The surface that the binder covers on this FAS1 domain-containing protein from Didymodactylos carnosus is largely helical, with short strands and loops along one side. The binder, a 92-residue minibinder, meets it with its second and third helices. All structures and binding outcomes here are computed, and none is measured.

Target sequence: MSSVGTTDIDYLTALFDPSRSYENIIKQFNSGILYYYNDPTEFIQSINMNKNKQLTAFIPSECATQLVPKLNELVQIDSIYIDNNDNIKDLAKKYTKVRLFNKNVLGSQLILVQIKNLTNQGDAYKQSNDNSLANLYYNEATELCKGLS

Starting binder: MSKKEKREYLKKRLEELKKEFEEKRKEVKEEIEKYPSFKRFYEIFSIILDFLRELDPHLNDESSSEETLDYVESEIRNWEKILELLTSVIES

Modelled complex:
Amino acid sequence: MSSVGTTDIDYLTALFDPSRSYENIIKQFNSGILYYYNDPTEFIQSINMNKNKQLTAFIPSECATQLVPKLNELVQIDSIYIDNNDNIKDLAKKYTKVRLFNKNVLGSQLILVQIKNLTNQGDAYKQSNDNSLANLYYNEATELCKGLS
Amino acid sequence: MSKKEKREYLKKRLEELKKEFEEKRKEVKEEIEKYPSFKRFYEIFSIILDFLRELDPHLNDESSSEETLDYVESEIRNWEKILELLTSVIES
Repeated sequence: MSSVGTTDIDYLTALFDPSRSYENIIKQFNSGILYYYNDPTEFIQSINMNKNKQLTAFIPSECATQLVPKLNELVQIDSIYIDNNDNIKDLAKKYTKVRLFNKNVLGSQLILVQIKNLTNQGDAYKQSNDNSLANLYYNEATELCKGLS
Repeated sequence: MSKKEKREYLKKRLEELKKEFEEKRKEVKEEIEKYPSFKRFYEIFSIILDFLRELDPHLNDESSSEETLDYVESEIRNWEKILELLTSVIES
């Protein structure tokens, strides 16, 4: 069981941003595991390479009709976040992994997902009695919280 | 503790947690003019409250399994930990 780039992390976030709309927001993320992709082939390849992980995907609403049916079937995809608008509300009803979010707070949504992923990873290591690794991830979550000020 | 007792315990614990997040959200909202960075905390608390409300169906369904209740308990403990982290940062 191998993964690309982060063999010790079970919870990952992948943001697909082909228009580079969020590039400045992403530069503010110095901790946690967030994979940022502009190229659709690299985005799909990364998801396929991480089949043993629990992935949260962020995709633009413009790509949702094409991507959601494919992503929703993948076991490694836990949730698919799409900017809420009237054109895609039917997708959220049809596909169980789809969650709609307010794109005006994308930065806050990403930070919170990263904090949650880090604390979940810490909890997983604590349950397996690896308290040193658990604390490493809890400390990383704390540093993300400090970055909000 | 029986499954019924655990479900009622988790309901009370979840409602208390929602109340704490609501109170913190209100506190940061009242101070956004003085501390503009608190707008980010207000957004974070609002998103967390949405996650907490998604747990309600699991606790209101009498047929929820022990594994489902363990999941909800784990989520509540995780959010309680995150509340402590966020509160510590806000107050510093």

Each variant is built on the best design so far, called the baseline, and compared with it.

We begin with R40W/E43R/E54N, all on helix 2. The binder's Arg40 and Glu43 hydrogen-bond to target Ser108 and lie against Leu148 and Val105 respectively, while its Glu54 forms a salt bridge with target Arg99. In the prediction, this variant seems to bind far less strongly than the baseline. It has no reliably placed complex, so its contacts cannot be read. Added bulk, a reversed charge and a lost salt bridge are all plausible causes.

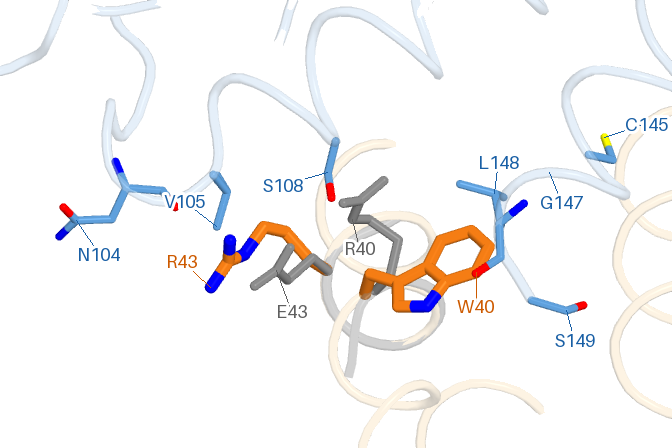
R40W and E43R near target Val105, Ser108 and Leu148, with the variant laid onto the earlier pose (old side chains gray, new ones orange, target residues blue). Each close-up shows one of several predicted models, with close polar atoms joined by dashes; the text counts only contacts that most of the models share.

R40S changes only the arginine that reaches target Ser108 and Leu148. Introduce it and what you get is no real shift in predicted binding. Serine gives up Ser108 but stays against Leu148 and hydrogen-bonds to its backbone, so the long, charged side chain appears dispensable.

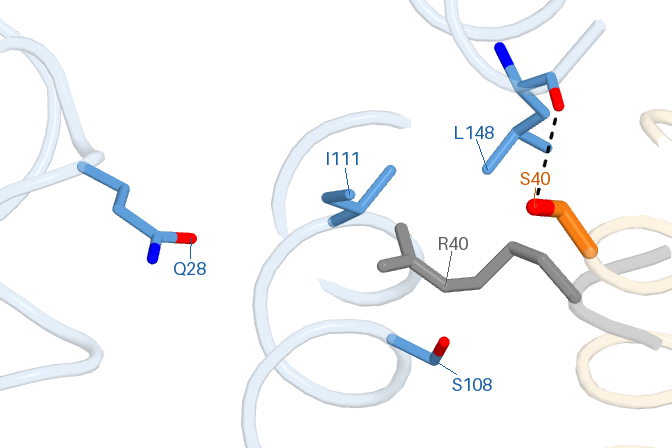
R40S with target Ser108, Ile111 and Leu148.

E75Q removes the charge from a helix 3 glutamate that forms a salt bridge with target Lys116. If it is made, the binder is predicted to bind better. Gln75 hydrogen-bonds to both Lys116 and target Asp78, and the binder's Glu54 and His58 gain bonds to the target backbone. An amide can both donate and accept hydrogen bonds, which probably suits a spot between opposite charges, where a carboxylate would repel the aspartate. E75Q enters the baseline.

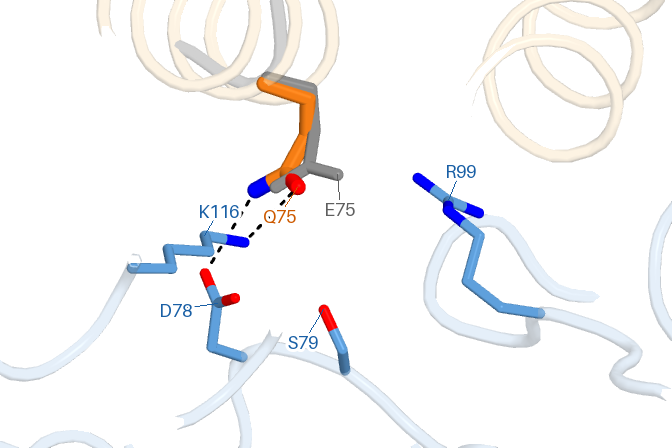
E75Q with target Asp78, Arg99 and Lys116, the old binder laid onto the new pose.

F51D replaces a helix 2 phenylalanine that now rests against target Tyr81, Arg99 and Gln109. It seems from the model that this variant binds more strongly than the baseline. Asp51 hydrogen-bonds to Tyr81 and forms a salt bridge with Arg99. These polar neighbors are likely better served by a carboxylate than by a nonpolar ring. F51D is carried forward.

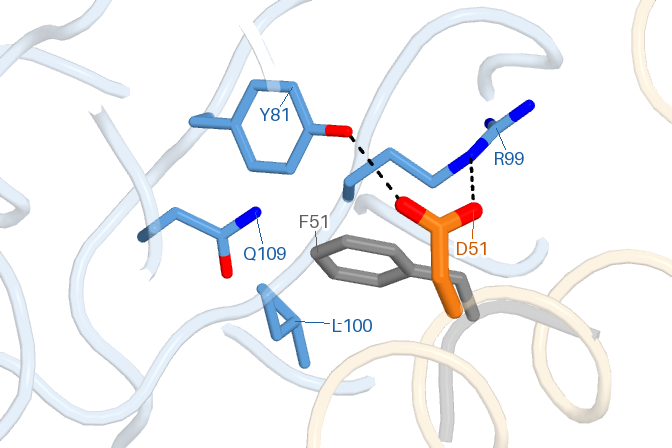
F51D with target Tyr81, Arg99 and Gln109.

I47L moves the branch point of a helix 2 side chain touching target Val105, Ser108 and Leu112. Introduce it and predicted binding stays about level. Leucine keeps Ser108 and trades the other contacts for Gln109. The binder's Trp79 picks up Leu112, while its Asp51 loses the salt bridge. Gains and losses may cancel, and Ile47 stays.

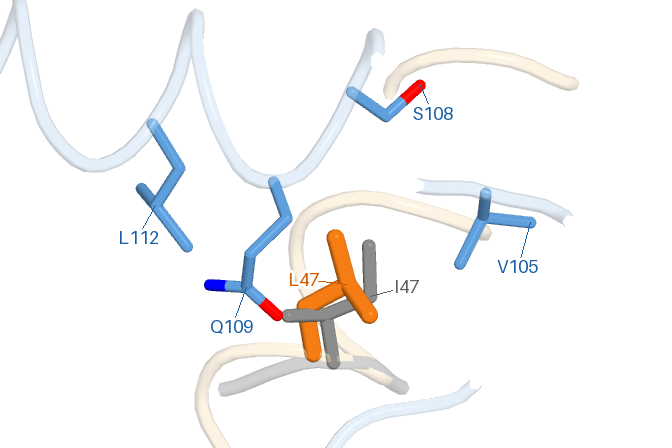
I47L with target Val105, Ser108, Gln109 and Leu112.

One turn earlier, I44M alters the isoleucine lying against target Ser108, Leu112 and Leu148. If it is made, the binder is expected to bind about equally well. Methionine keeps those partners and also reaches Ile111, perhaps paying for the reach with its flexibility. The baseline is unchanged.

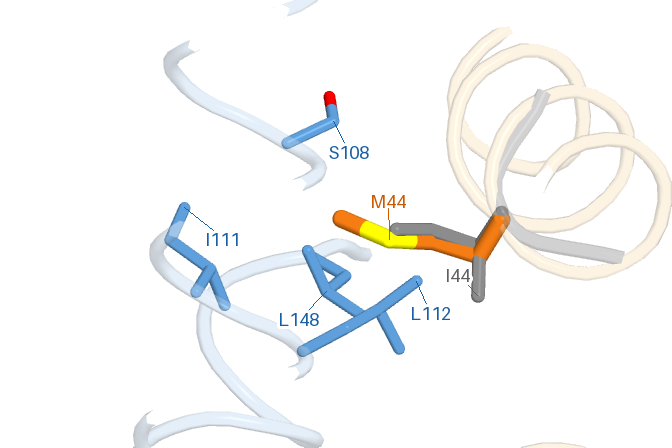
I44M with target Ser108, Ile111, Leu112 and Leu148.

I82T puts a smaller, more polar residue on helix 3, where isoleucine contacts target Ile115. The modelled variant seems to bind about as strongly as the baseline. Threonine only grazes Leu112 and Ile115, and the binder's Tyr71 and Gln75 lose hydrogen bonds to Arg99 and Lys116. Tight packing here appears optional, at least for a neutral side chain, though Ile82 is retained.

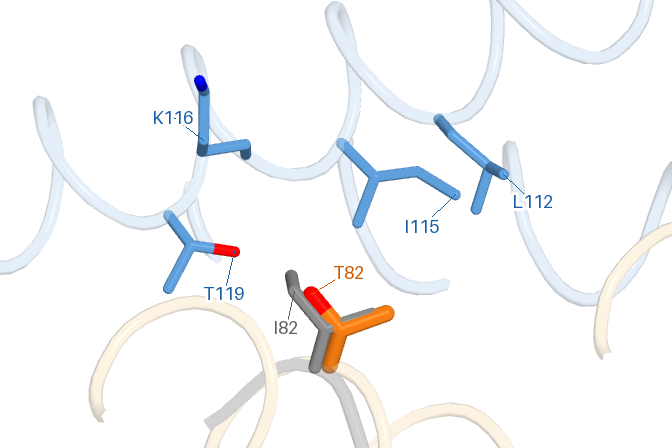
I82T with target Leu112, Ile115 and Lys116.

F41Y/Y71I/K81Y spans both helices. The binder's Phe41 covers target Leu148 and Ser149, and its Lys81 pairs with Asp123. Its Tyr71 lies along target Asp78, Thr96 and Lys97, hydrogen-bonding to Arg99 and the Asp78 backbone. Introduce all three and what you get is a decline in predicted binding. Tyr41 adds a bond to the target's Cys145 backbone, but Ile71 touches only Thr96, and Tyr81 exchanges the salt bridge for contact with Thr119. Either loss could be responsible.

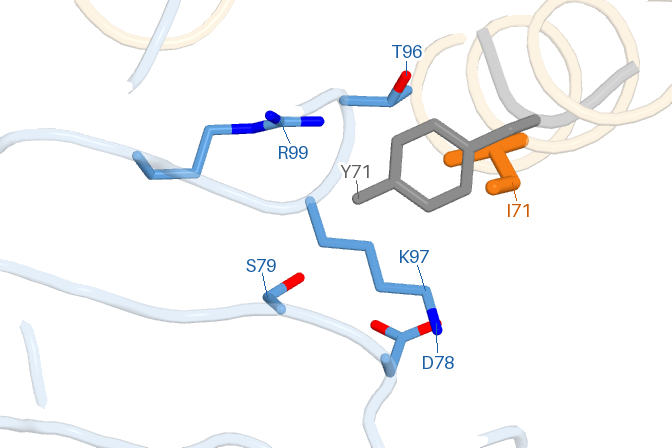
Y71I with target Asp78, Thr96, Lys97 and Arg99.

F41Y/H58K/Y71W revisits Phe41 and Tyr71 and also changes the binder's His58, which bonds to the target's Ala92 backbone and touches Lys93 and Thr96. If these substitutions are made, the binder is predicted to bind about equally well. Tyr41 again bonds to Cys145, and Lys58 bonds to the backbone of Ala92 and Thr96. Trp71 keeps the Asp78 backbone bond and lies against Thr96, Lys97 and Arg99. An aromatic hydrogen-bond donor may preserve what isoleucine cannot, although the accompanying changes blur the comparison. None is adopted.

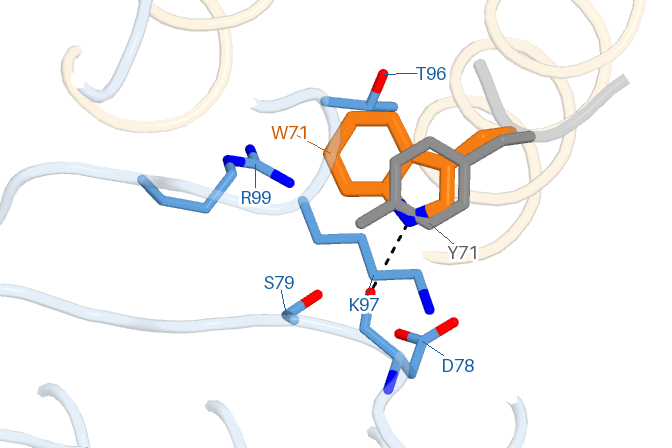
Y71W with target Asp78, Thr96, Lys97 and Arg99.

R40G removes the side chain that bonds to target Ser108 and leans on Leu148. By prediction, this variant seems to bind about as strongly as the baseline. Glycine merely brushes Leu148, supporting the idea that this position contributes little. Arg40 remains.

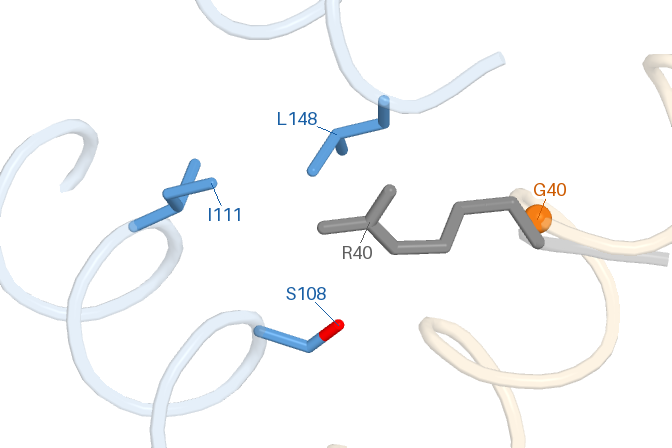
R40G with target Ser108, Ile111 and Leu148.

I82D places a carboxylate where the binder's isoleucine meets target Ile115. Introduce it and what you get is a steep decline in predicted binding. Aspartate makes only glancing contact with Ile115 and Lys116, and the binder's Glu54, His58 and Tyr71 lose contacts too. Since threonine is tolerated with similarly sparse contact, the likely cost is stripping water from a charge beside a nonpolar patch, perhaps along with aspartate's poor fit in helices.

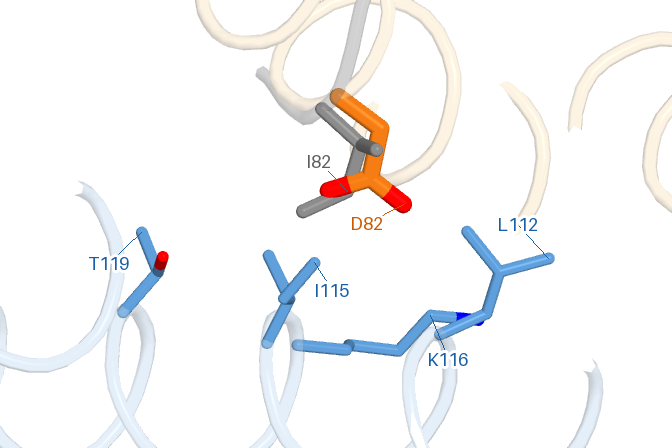
I82D with target Leu112, Ile115 and Lys116.

I48V/E54D/N78S shortens three binder side chains. Ile48 touches target Leu112, Glu54 lies against Arg99 and Leu100, and Asn78 against Lys116. If the set is made, the binder is predicted to bind better. Val48 keeps Leu112, Asp54 stays beside Arg99 and bonds to the Leu100 backbone, and Ser78 adds a bond to Asn120. The binder's Ile47, Asp51 and Trp79 also gain contacts. Shorter side chains may let the helices settle closer, but no single substitution can be credited. All three join the baseline.

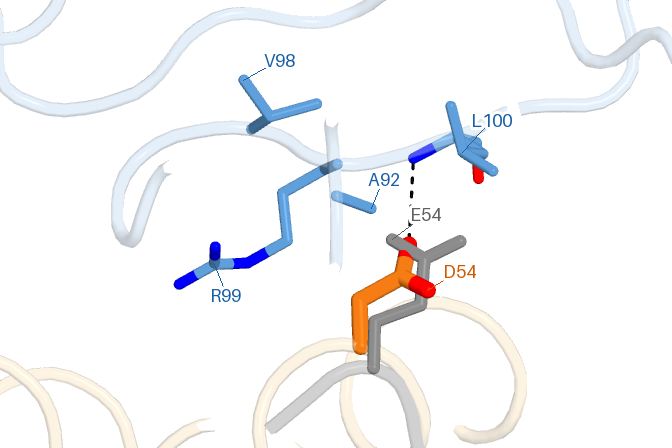
E54D with target Val98, Arg99 and Leu100.

I47L returns in this new setting, where the isoleucine touches target Val105, Ser108, Gln109 and Leu112. The variant seems, as modelled, to bind about as strongly as the baseline. Leucine loses only Leu112, so either isomer apparently serves, and Ile47 is kept.

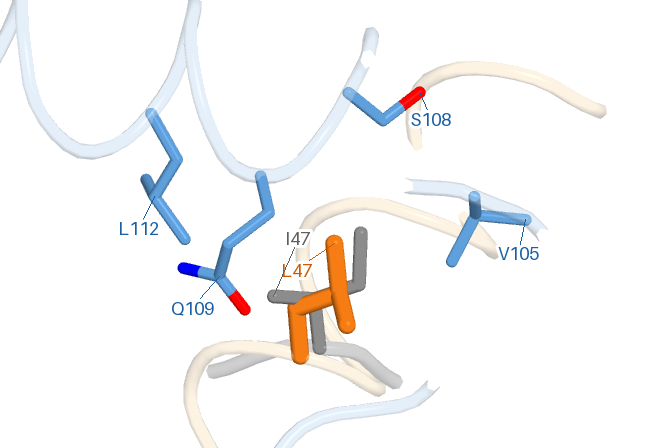
I47L with target Val105, Ser108, Gln109 and Leu112.

I44V trims the binder side chain set against target Ser108, Leu112 and Leu148. Introduce it and there is no appreciable shift in predicted binding. Valine lets go of Ser108 but holds both leucines, which are probably the partners that matter. Ile44 stays.

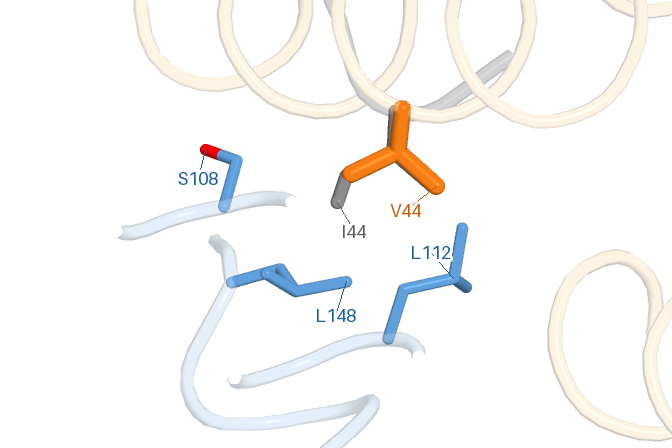
I44V with target Ser108, Leu112 and Leu148.

K81R changes a binder lysine that now touches target Thr119 and Tyr138, close to the like charge of Lys126. If it is made, the binder is expected to bind about equally well. Arginine forms a salt bridge with Asp123 and a hydrogen bond with Tyr138, and the binder's Leu85 gains contacts. These additions do not explain the flat result, and Lys81 is retained.

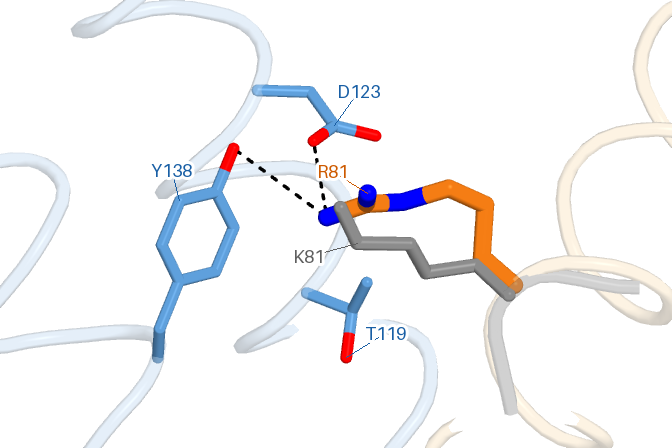
K81R with target Thr119, Asp123 and Tyr138.

I44M is also tried on this baseline, with isoleucine still against target Ser108, Leu112 and Leu148. Its predicted binding seems about as strong as the baseline's. Methionine again adds Ile111 without benefit, suggesting that nonpolar character matters more here than length. It is not adopted.

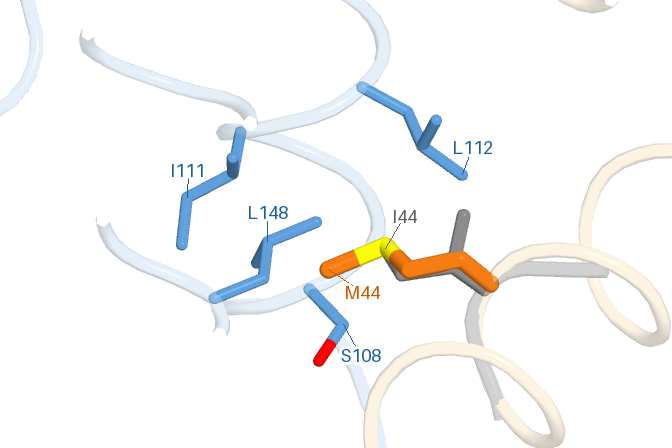
I44M with target Ser108, Ile111, Leu112 and Leu148.

Y71P replaces the binder tyrosine that lies along target Thr96 and Lys97 and hydrogen-bonds to Ser79, Arg99 and the Asp78 backbone. Introduce it and what you get is a large decline in predicted binding. Proline holds no consistent contact with the target. It also lacks the backbone NH that a helix uses, so distortion of helix 3 may compound the loss of the ring and hydroxyl.

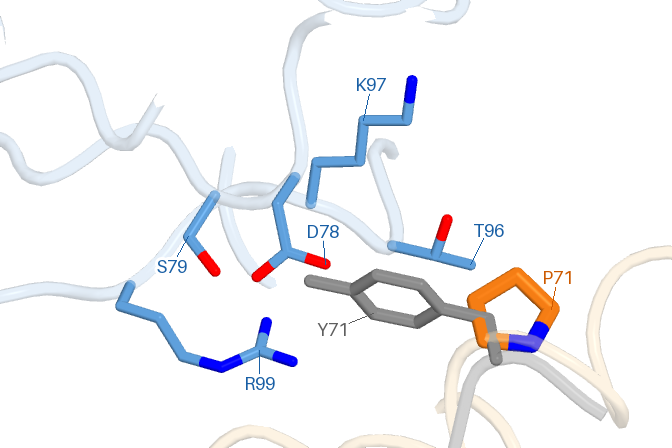
Y71P with target Asp78, Ser79, Thr96, Lys97 and Arg99.

R40V/D51E/Y71I changes that same tyrosine, together with Arg40, beside target Ser108 and Leu148, and Asp51, which engages target Tyr81 and Arg99. If these substitutions are made, the binder is predicted to bind worse. Val40 keeps Leu148, and Glu51 preserves the hydrogen bond and salt bridge while adding a bond to Gln109. Ile71 only skims Thr96. That loss is the leading suspect, though the longer Glu51 may contribute, since the binder's Asp54 and Leu55 both lose contact with Arg99.

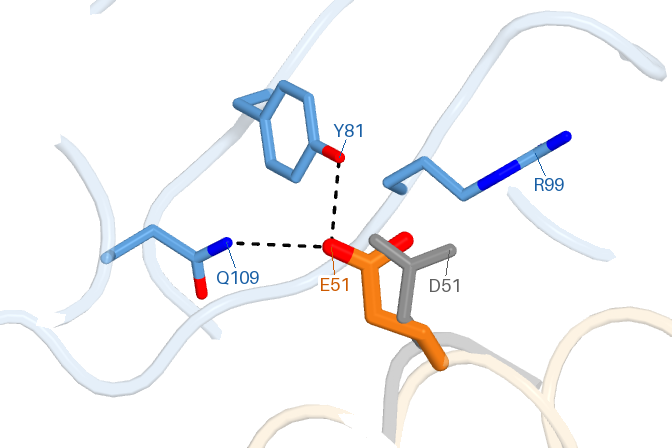
D51E with target Tyr81, Arg99 and Gln109.

The best design overall carries I48V/F51D/E54D/E75Q/N78S. It is predicted to bind far better than the starting binder, with a confidently modelled interface.

Final binder: MSKKEKREYLKKRLEELKKEFEEKRKEVKEEIEKYPSFKRFYEIFSIVLDDLRDLDPHLNDESSSEETLDYVESQIRSWEKILELLTSVIES

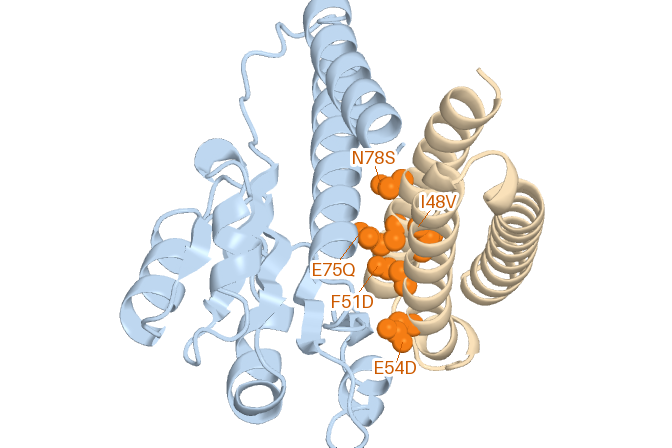
The whole final complex, with the target pale blue, the binder pale orange and side chains that differ from the start as orange spheres.

For this target, the predictions favor carefully matched polar groups around Arg99 and its neighbors. Binder position 51 does best with an aspartate facing target Tyr81 and Arg99, and position 75 with a neutral amide between target Asp78 and Lys116. Position 71 appears to need an aromatic hydrogen-bond donor along target Thr96 and Lys97, either tyrosine or possibly tryptophan. Val48, Asp54 and Ser78 are favored as a set.

Over the target's Leu112, Ile115 and Leu148, the predictions favor uncharged, mostly nonpolar side chains at binder positions 44, 47 and 82, with latitude in shape. Extra contacts from positions 44 and 81 bring no predicted gain, and position 40 can be small. Avoid aspartate at 82, proline at 71 and the combination R40W/E43R/E54N, and be wary of isoleucine at 71, since both variants containing it are predicted to bind less well.